Interviewer: The target is the biotin carboxyl carrier protein subunit of acetyl-CoA carboxylase from Bacteroidota: MAENTIYKPLIVHSAVYKTEYTRKYENRIKWEKPDENKILSFIPGTIIGIQAKEGQKLKEGDVILILEAMKMHNKVQMPFDGKVVKIYVTKGEKIPKMHLMLEVERI

The starting antibody Fv, with heavy (HC) and light (LC) chains each numbered sequentially, is: VH: QVQLVESGGGLVKPGGSLRLSCAASGFTFSDYKMNWVRQAPGKGLEWVGRIRPKRDGGTTDHAAPVKGRFAISRDDSENTLYLQMNSLKTEDTAVYYCTTEGGPPGLSYIRIFGVWGQGTMVTVSS VL: DIQMTQSPSSLSASVGDRVTITCRAGQSVGFPVNWYQQKPGKAPKLLIYATLFLQSGVPSRFSGSGSGTDFTLTISSLQREDFATYYCQQAFRGFSFGGGTKVEIK

Here is the predicted structure of the unmutated complex.
């Protein structure tokens, strides 16, 4: 219940699939099962800096990029020790909520 | 239902030791960073320390006042978090809470204490 | 560790009043400032995360705002169930809590 409050809608969508309409709709959504290796935006904003590079090893807490939202510079931090696999965003890009920003993997 | 339940609190003399347990249920305990937070009677919240999942090395961090005296461990097969408290001082008197750390997958960089236990009271007194 | 200086330490207000609680961080922390509510004899409960966002189930009378080092929790129309102590928390570098604000209803 409380564990996954922030992303309940994503889990619910992936779990709803027992009618033909529901199966069709669910297939469109299910491609994006929650994955801790995929770093998503939690708010719409503008990428104003990217400190990370593809292939770089980073420690938990290292700043990966800066997402500006509501005049605040959110320093997005590495969630665990790992390696940057791919960066999907560029400096200056405006992105929506829940947008894939980069992919990482554990070392 | 997601739940954390602390136990092992009690009365202990200065210099003594005590081990607290935090039993987890309703979620995949082994995936989560876990924290201890304490609250002295009539006072505010104070972070005590954290432990990472074993897949992240199982490493710990401790607040300066408890470093070297407290040790955090976990047993993923028993879904249990531990706090070993040694060389206890009267200023360690508090309710001790365990908490989860982190957001959902993909948003785990948003550091929140989302699930809390009810707490267990530790009294260090002569 | 980043100090969080919370004020006031206590306040009294009437039902319907607008209540404002502030925290100041010792250095810029950006978005990872959270607010918790704690009722007597209970564990803390997350209200606001990332400065601005209400946790699921939190009434809309609660709001958060902030800039760099200065952060605010606002209760737009205080209700009887809002008797509690409120804590800010920075989560950018380690974790540190403000000293708390006890809200009492007259």

Designer: All structures and binding outcomes here are computed, not measured.

Interviewer: Are HC arginine 111 to leucine and LC phenylalanine 31 to valine worth making together?

Designer: Not for binding; no change is expected. HC Arg111 only grazes the target to begin with. LC Val31 keeps target Met72 but loses Phe42, Ile43 and Asn74. The pose shifts and LC Tyr49 reaches target Phe42, perhaps compensating. We keep the starting design.

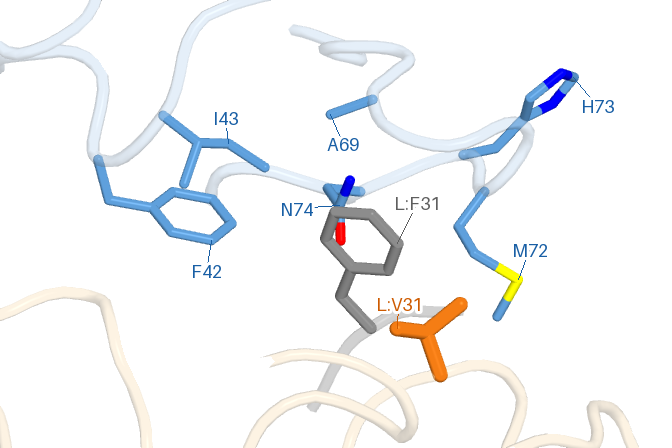
LC phenylalanine 31 to valine near target Phe42, Ile43, Met72 and Asn74, with the old side chain gray, the new orange and the target blue. Each close-up shows one of several predicted models, with close polar atoms joined by dashes; the text follows the consensus of the predictions, so the two can differ.

Interviewer: What is your verdict on HC lysine 33 to phenylalanine?

Designer: Favourable; predicted binding rises. In CDR-H1, a salt bridge to target Glu60 gives way to packing against it. The pose shifts, and HC Arg111 takes over the lysine's hydrogen bond to the target Pro79 backbone. With arginines already around Glu60, the lysine's charge may be dispensable. This becomes the best design so far.

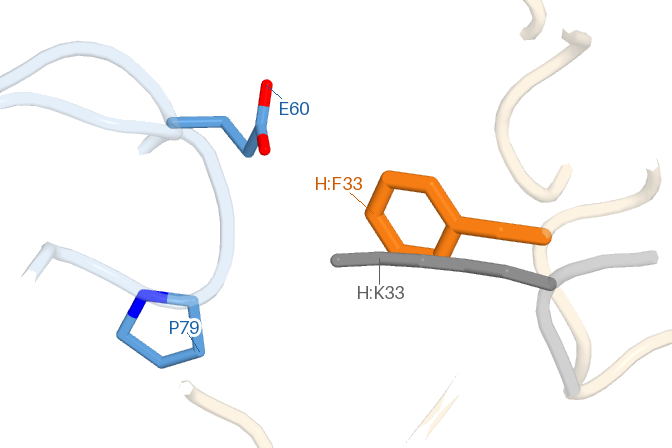
HC lysine 33 to phenylalanine beside target Glu60 and Pro79.

Interviewer: Does HC proline 105 to tyrosine tighten or loosen the modelled complex?

Designer: It loosens it. This CDR-H3 proline touches target Pro9, while tyrosine adds Lys8, Val12, Lys33 and Pro34. Despite that reach, losing proline's rigidity may unsettle the loop. Proline stays.

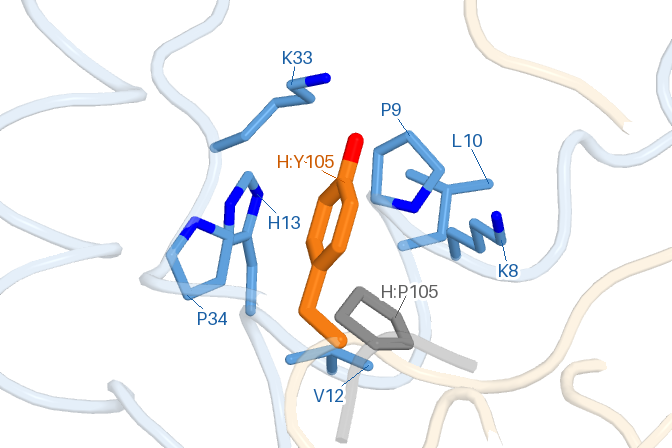
HC proline 105 to tyrosine near target Lys8, Pro9, Val12, Lys33 and Pro34.

Interviewer: Is LC phenylalanine 92 to leucine worthwhile?

Designer: No binding change is expected, so we pass. Leucine in CDR-L3 loses packing on target Gln77 but still rests on Lys75. The hydrogen bond to Gln77 survives because it uses the binder's backbone.

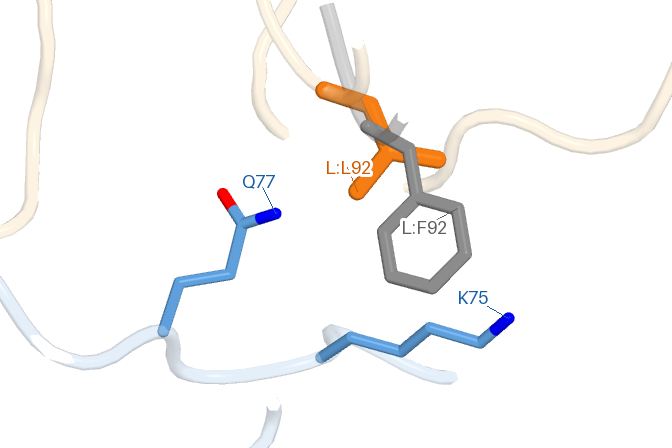
LC phenylalanine 92 to leucine beside target Lys75 and Gln77.

Interviewer: How do you judge HC phenylalanine 33 to lysine with LC proline 32 to lysine?

Designer: Unfavourably; predicted binding drops. HC Lys33 regains target Glu60 and Pro79 while HC Arg111 loses its packing on both. LC Lys32 only brushes target Lys75 and Gln77. Undoing the earlier gain is the likely cause, and we keep neither substitution.

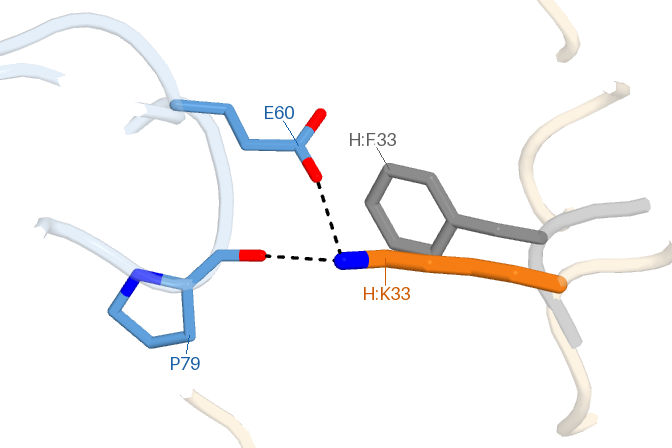
HC phenylalanine 33 to lysine near target Glu60 and Pro79.

Interviewer: Does HC leucine 107 to tyrosine tighten or loosen the model?

Designer: Neither, so it is set aside. Both side chains pack on target Leu40 and Phe42, and tyrosine exchanges Met98 for Ser41, apparently an even trade. HC Arg111 again loses its Pro79 contacts, so that loss need not be costly.

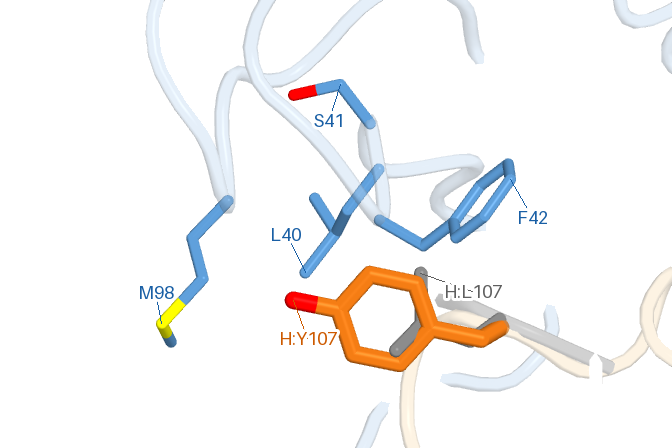
HC leucine 107 to tyrosine among target Leu40, Ser41, Phe42 and Met98.

Interviewer: Is it worth pairing HC leucine 107 to tyrosine with HC serine 108 to proline?

Designer: No gain in binding is expected. The tyrosine makes the same trade. Serine hardly reaches target Pro79, whereas proline packs against it and Ile39, yet that brings no clear benefit here. Neither is adopted.

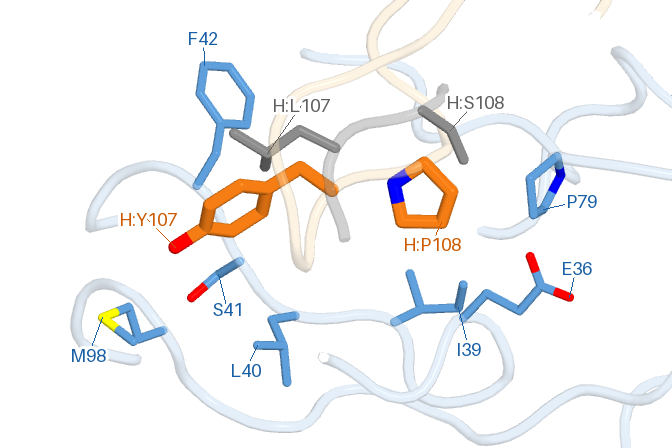
HC leucine 107 to tyrosine and serine 108 to proline near target Ile39, Leu40, Phe42 and Pro79.

Interviewer: Your verdict on HC arginine 111 to glycine?

Designer: Strongly unfavourable; predicted binding falls sharply, with no reliable pose. Arginine supplies a salt bridge to target Glu60 and a hydrogen bond to the Pro79 backbone. Since leucine was tolerated in the first round's different setting, glycine may also make CDR-H3 too flexible. Arginine stays.

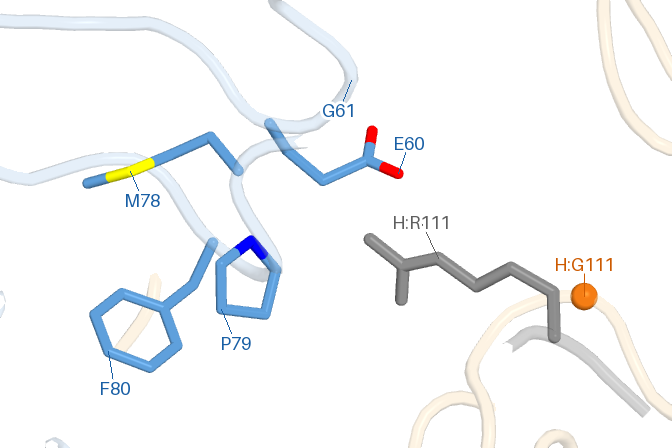
HC arginine 111 to glycine, overlaid on the earlier pose, near target Glu60 and Pro79.

Interviewer: Do HC glycine 103 to histidine and serine 108 to proline tighten or loosen the model?

Designer: They tighten it. Histidine packs on target Pro9, where glycine only skimmed Tyr7, and proline settles against target Glu36, Ile39 and Pro79. Both may firm up CDR-H3, though neither is tested alone. The pair joins the best design so far.

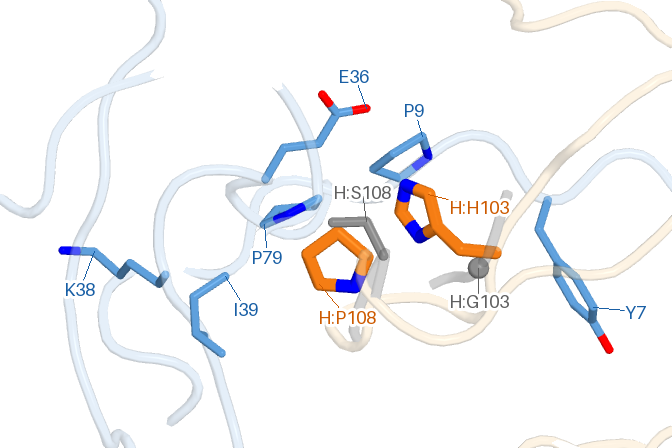
HC glycine 103 to histidine and serine 108 to proline near target Tyr7, Pro9, Glu36, Ile39 and Pro79.

Interviewer: Is HC proline 105 to tryptophan worth trying?

Designer: Probably not; binding is predicted to fall. Proline now rests on target Tyr7, but tryptophan finds no stable partner, and the pose shifts. As with tyrosine, a large aromatic seems a poor replacement for a loop-shaping proline, which we keep.

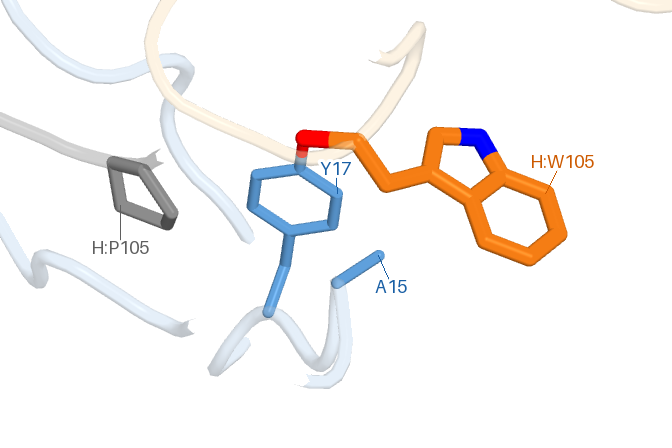
HC proline 105 to tryptophan, with the old binder overlaid on the new pose, near target Ala15 and Tyr17.

Interviewer: How do you rate HC tyrosine 32 to glutamate with HC arginine 111 to lysine?

Designer: Neutral; predicted binding is flat. Glutamate gives up tyrosine's packing on target Ile6. Lysine loses target Pro79 but preserves the Glu60 salt bridge, which may suffice. Neither is carried forward.

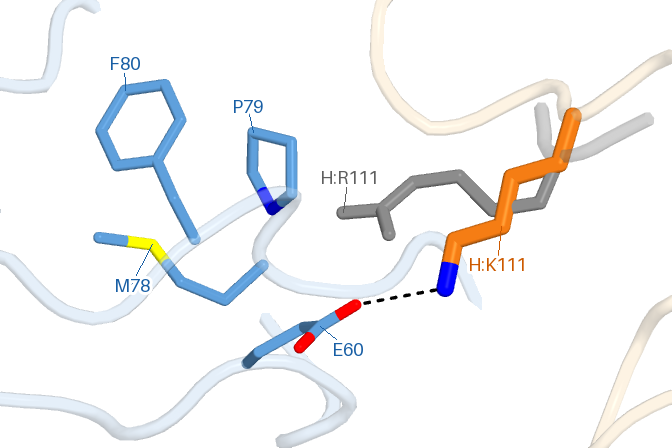
HC arginine 111 to lysine near target Glu60 and Pro79.

Interviewer: Does HC threonine 28 to tyrosine tighten or loosen the model?

Designer: Neither. This CDR-H1 position makes no lasting target contact with either side chain, so the ring presumably has nothing to grip. Threonine remains.

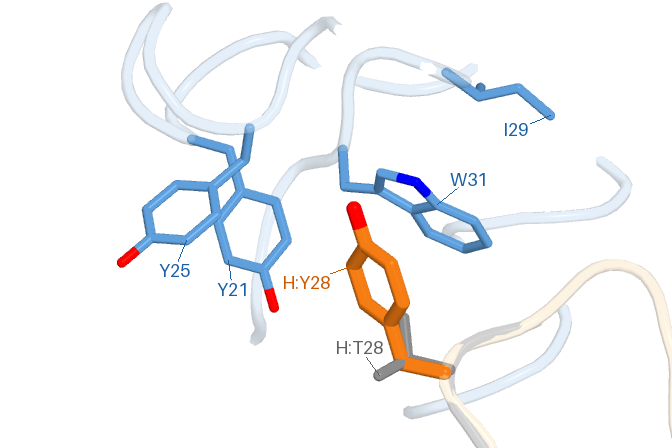
HC threonine 28 to tyrosine, with the old binder overlaid on the new pose, near target Tyr21, Tyr25, Ile29 and Trp31.

Interviewer: Are HC tyrosine 32 to isoleucine and LC phenylalanine 53 to isoleucine worthwhile?

Designer: Not for binding; no change is expected. LC Ile53 packs on target Phe42 as phenylalanine did. HC Ile32 lets go of target Ile6, again suggesting that contact matters little. We keep neither.

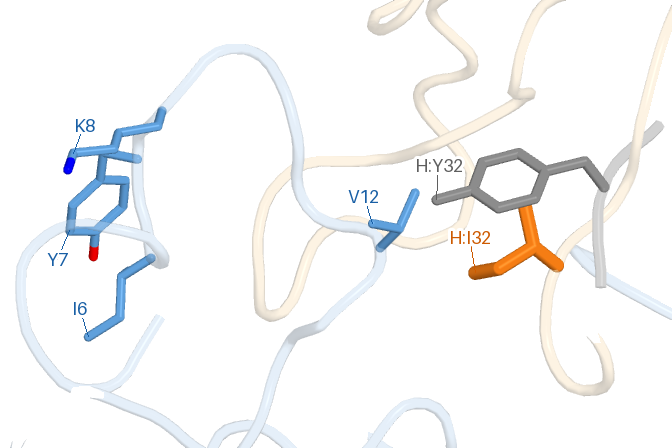
HC tyrosine 32 to isoleucine near target Ile6 and Tyr7.

Interviewer: Your verdict on HC leucine 107 to tyrosine with LC proline 32 to lysine?

Designer: Favourable; predicted binding goes up. The tyrosine again swaps target Met98 for Ser41. In CDR-L1, where proline had no stable contact, lysine hydrogen-bonds to target Gln77 and the Lys75 backbone. Tyrosine alone was neutral earlier, which points toward the lysine, but the background has changed and they may cooperate. Both enter the best design so far.

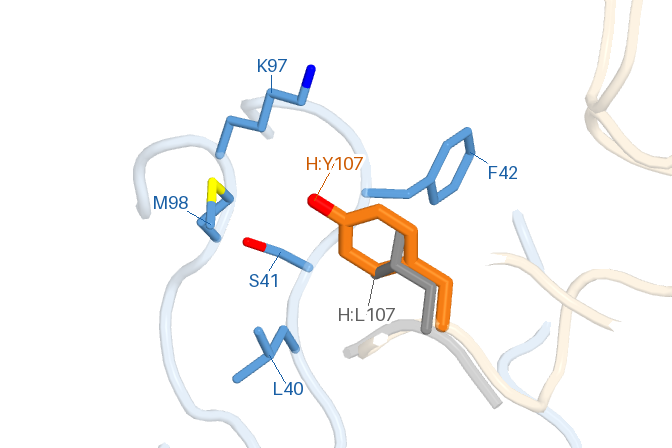
HC leucine 107 to tyrosine near target Leu40, Ser41, Phe42 and Met98.

Interviewer: Do HC arginine 52 to aspartate and arginine 55 to lysine tighten or loosen the model?

Designer: They loosen it greatly, leaving no trustworthy pose. In CDR-H2, Arg52 forms a salt bridge with target Glu60, which aspartate would probably repel. HC Arg55 lies against target Arg106, and lysine retains that like charge. Both are dropped.

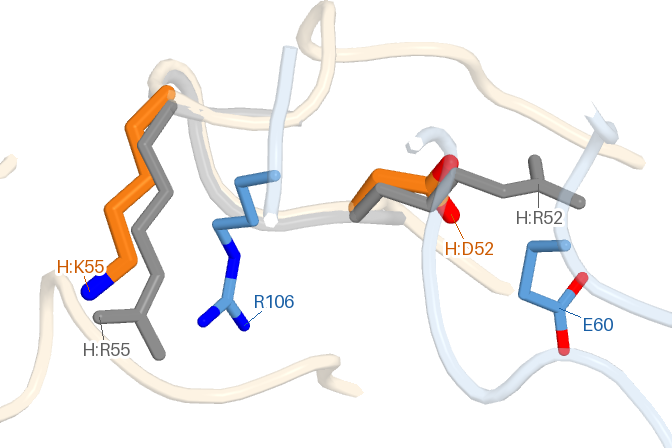
HC arginine 52 to aspartate and arginine 55 to lysine, overlaid on the earlier pose, near target Glu60 and Arg106.

Interviewer: Is HC arginine 52 to leucine worth it?

Designer: Probably not; binding is predicted to fall steeply, again without a dependable pose. Leucine adds no negative charge, so losing the salt bridge to target Glu60 seems damaging enough. Arginine stays.

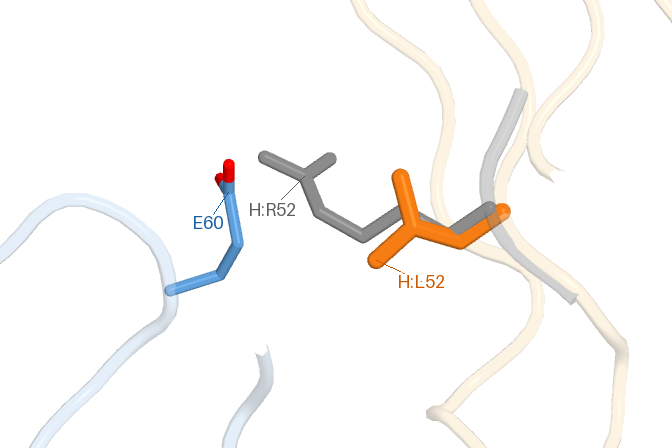
HC arginine 52 to leucine, overlaid on the earlier pose, beside target Glu60.

Interviewer: Which design is best overall?

Designer: The one carrying HC Phe33, His103, Tyr107 and Pro108 with LC Lys32. It has a confident modelled interface and is predicted to bind far better than the start: VH: QVQLVESGGGLVKPGGSLRLSCAASGFTFSDYFMNWVRQAPGKGLEWVGRIRPKRDGGTTDHAAPVKGRFAISRDDSENTLYLQMNSLKTEDTAVYYCTTEGHPPGYPYIRIFGVWGQGTMVTVSS VL: DIQMTQSPSSLSASVGDRVTITCRAGQSVGFKVNWYQQKPGKAPKLLIYATLFLQSGVPSRFSGSGSGTDFTLTISSLQREDFATYYCQQAFRGFSFGGGTKVEIK

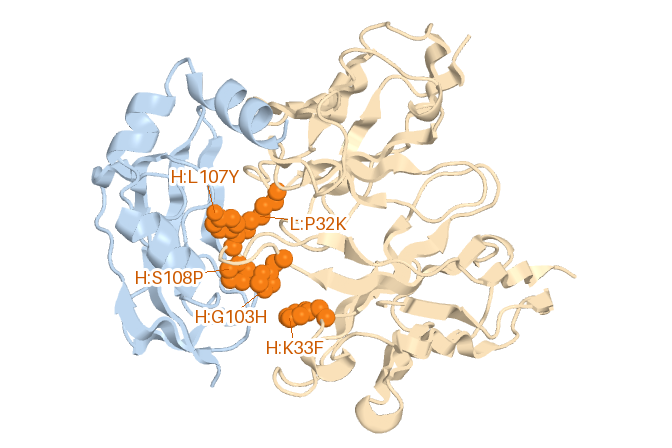
The final complex, with the target pale blue, the binder pale orange and the changed side chains as orange spheres.

Interviewer: What does this target want from a binder?

Designer: The predictions favour positive charge around target Glu60, from HC Arg50, Arg52 and Arg111, with phenylalanine over lysine at HC 33. HC Asp56 supplies the opposite charge for target Arg106.

They also favour hydrophobic cover for target Phe42 and its neighbours, from HC Tyr107, Pro108, Tyr109 and Ile110 and LC Phe31 and Phe53. Target Lys75 and Gln77 suit a long hydrogen-bond donor at LC 32 and a hydrophobic side chain at LC 92.

They argue against losing the positive charge at HC 52, putting glycine at HC 111, or replacing HC Pro105 with a bulky aromatic.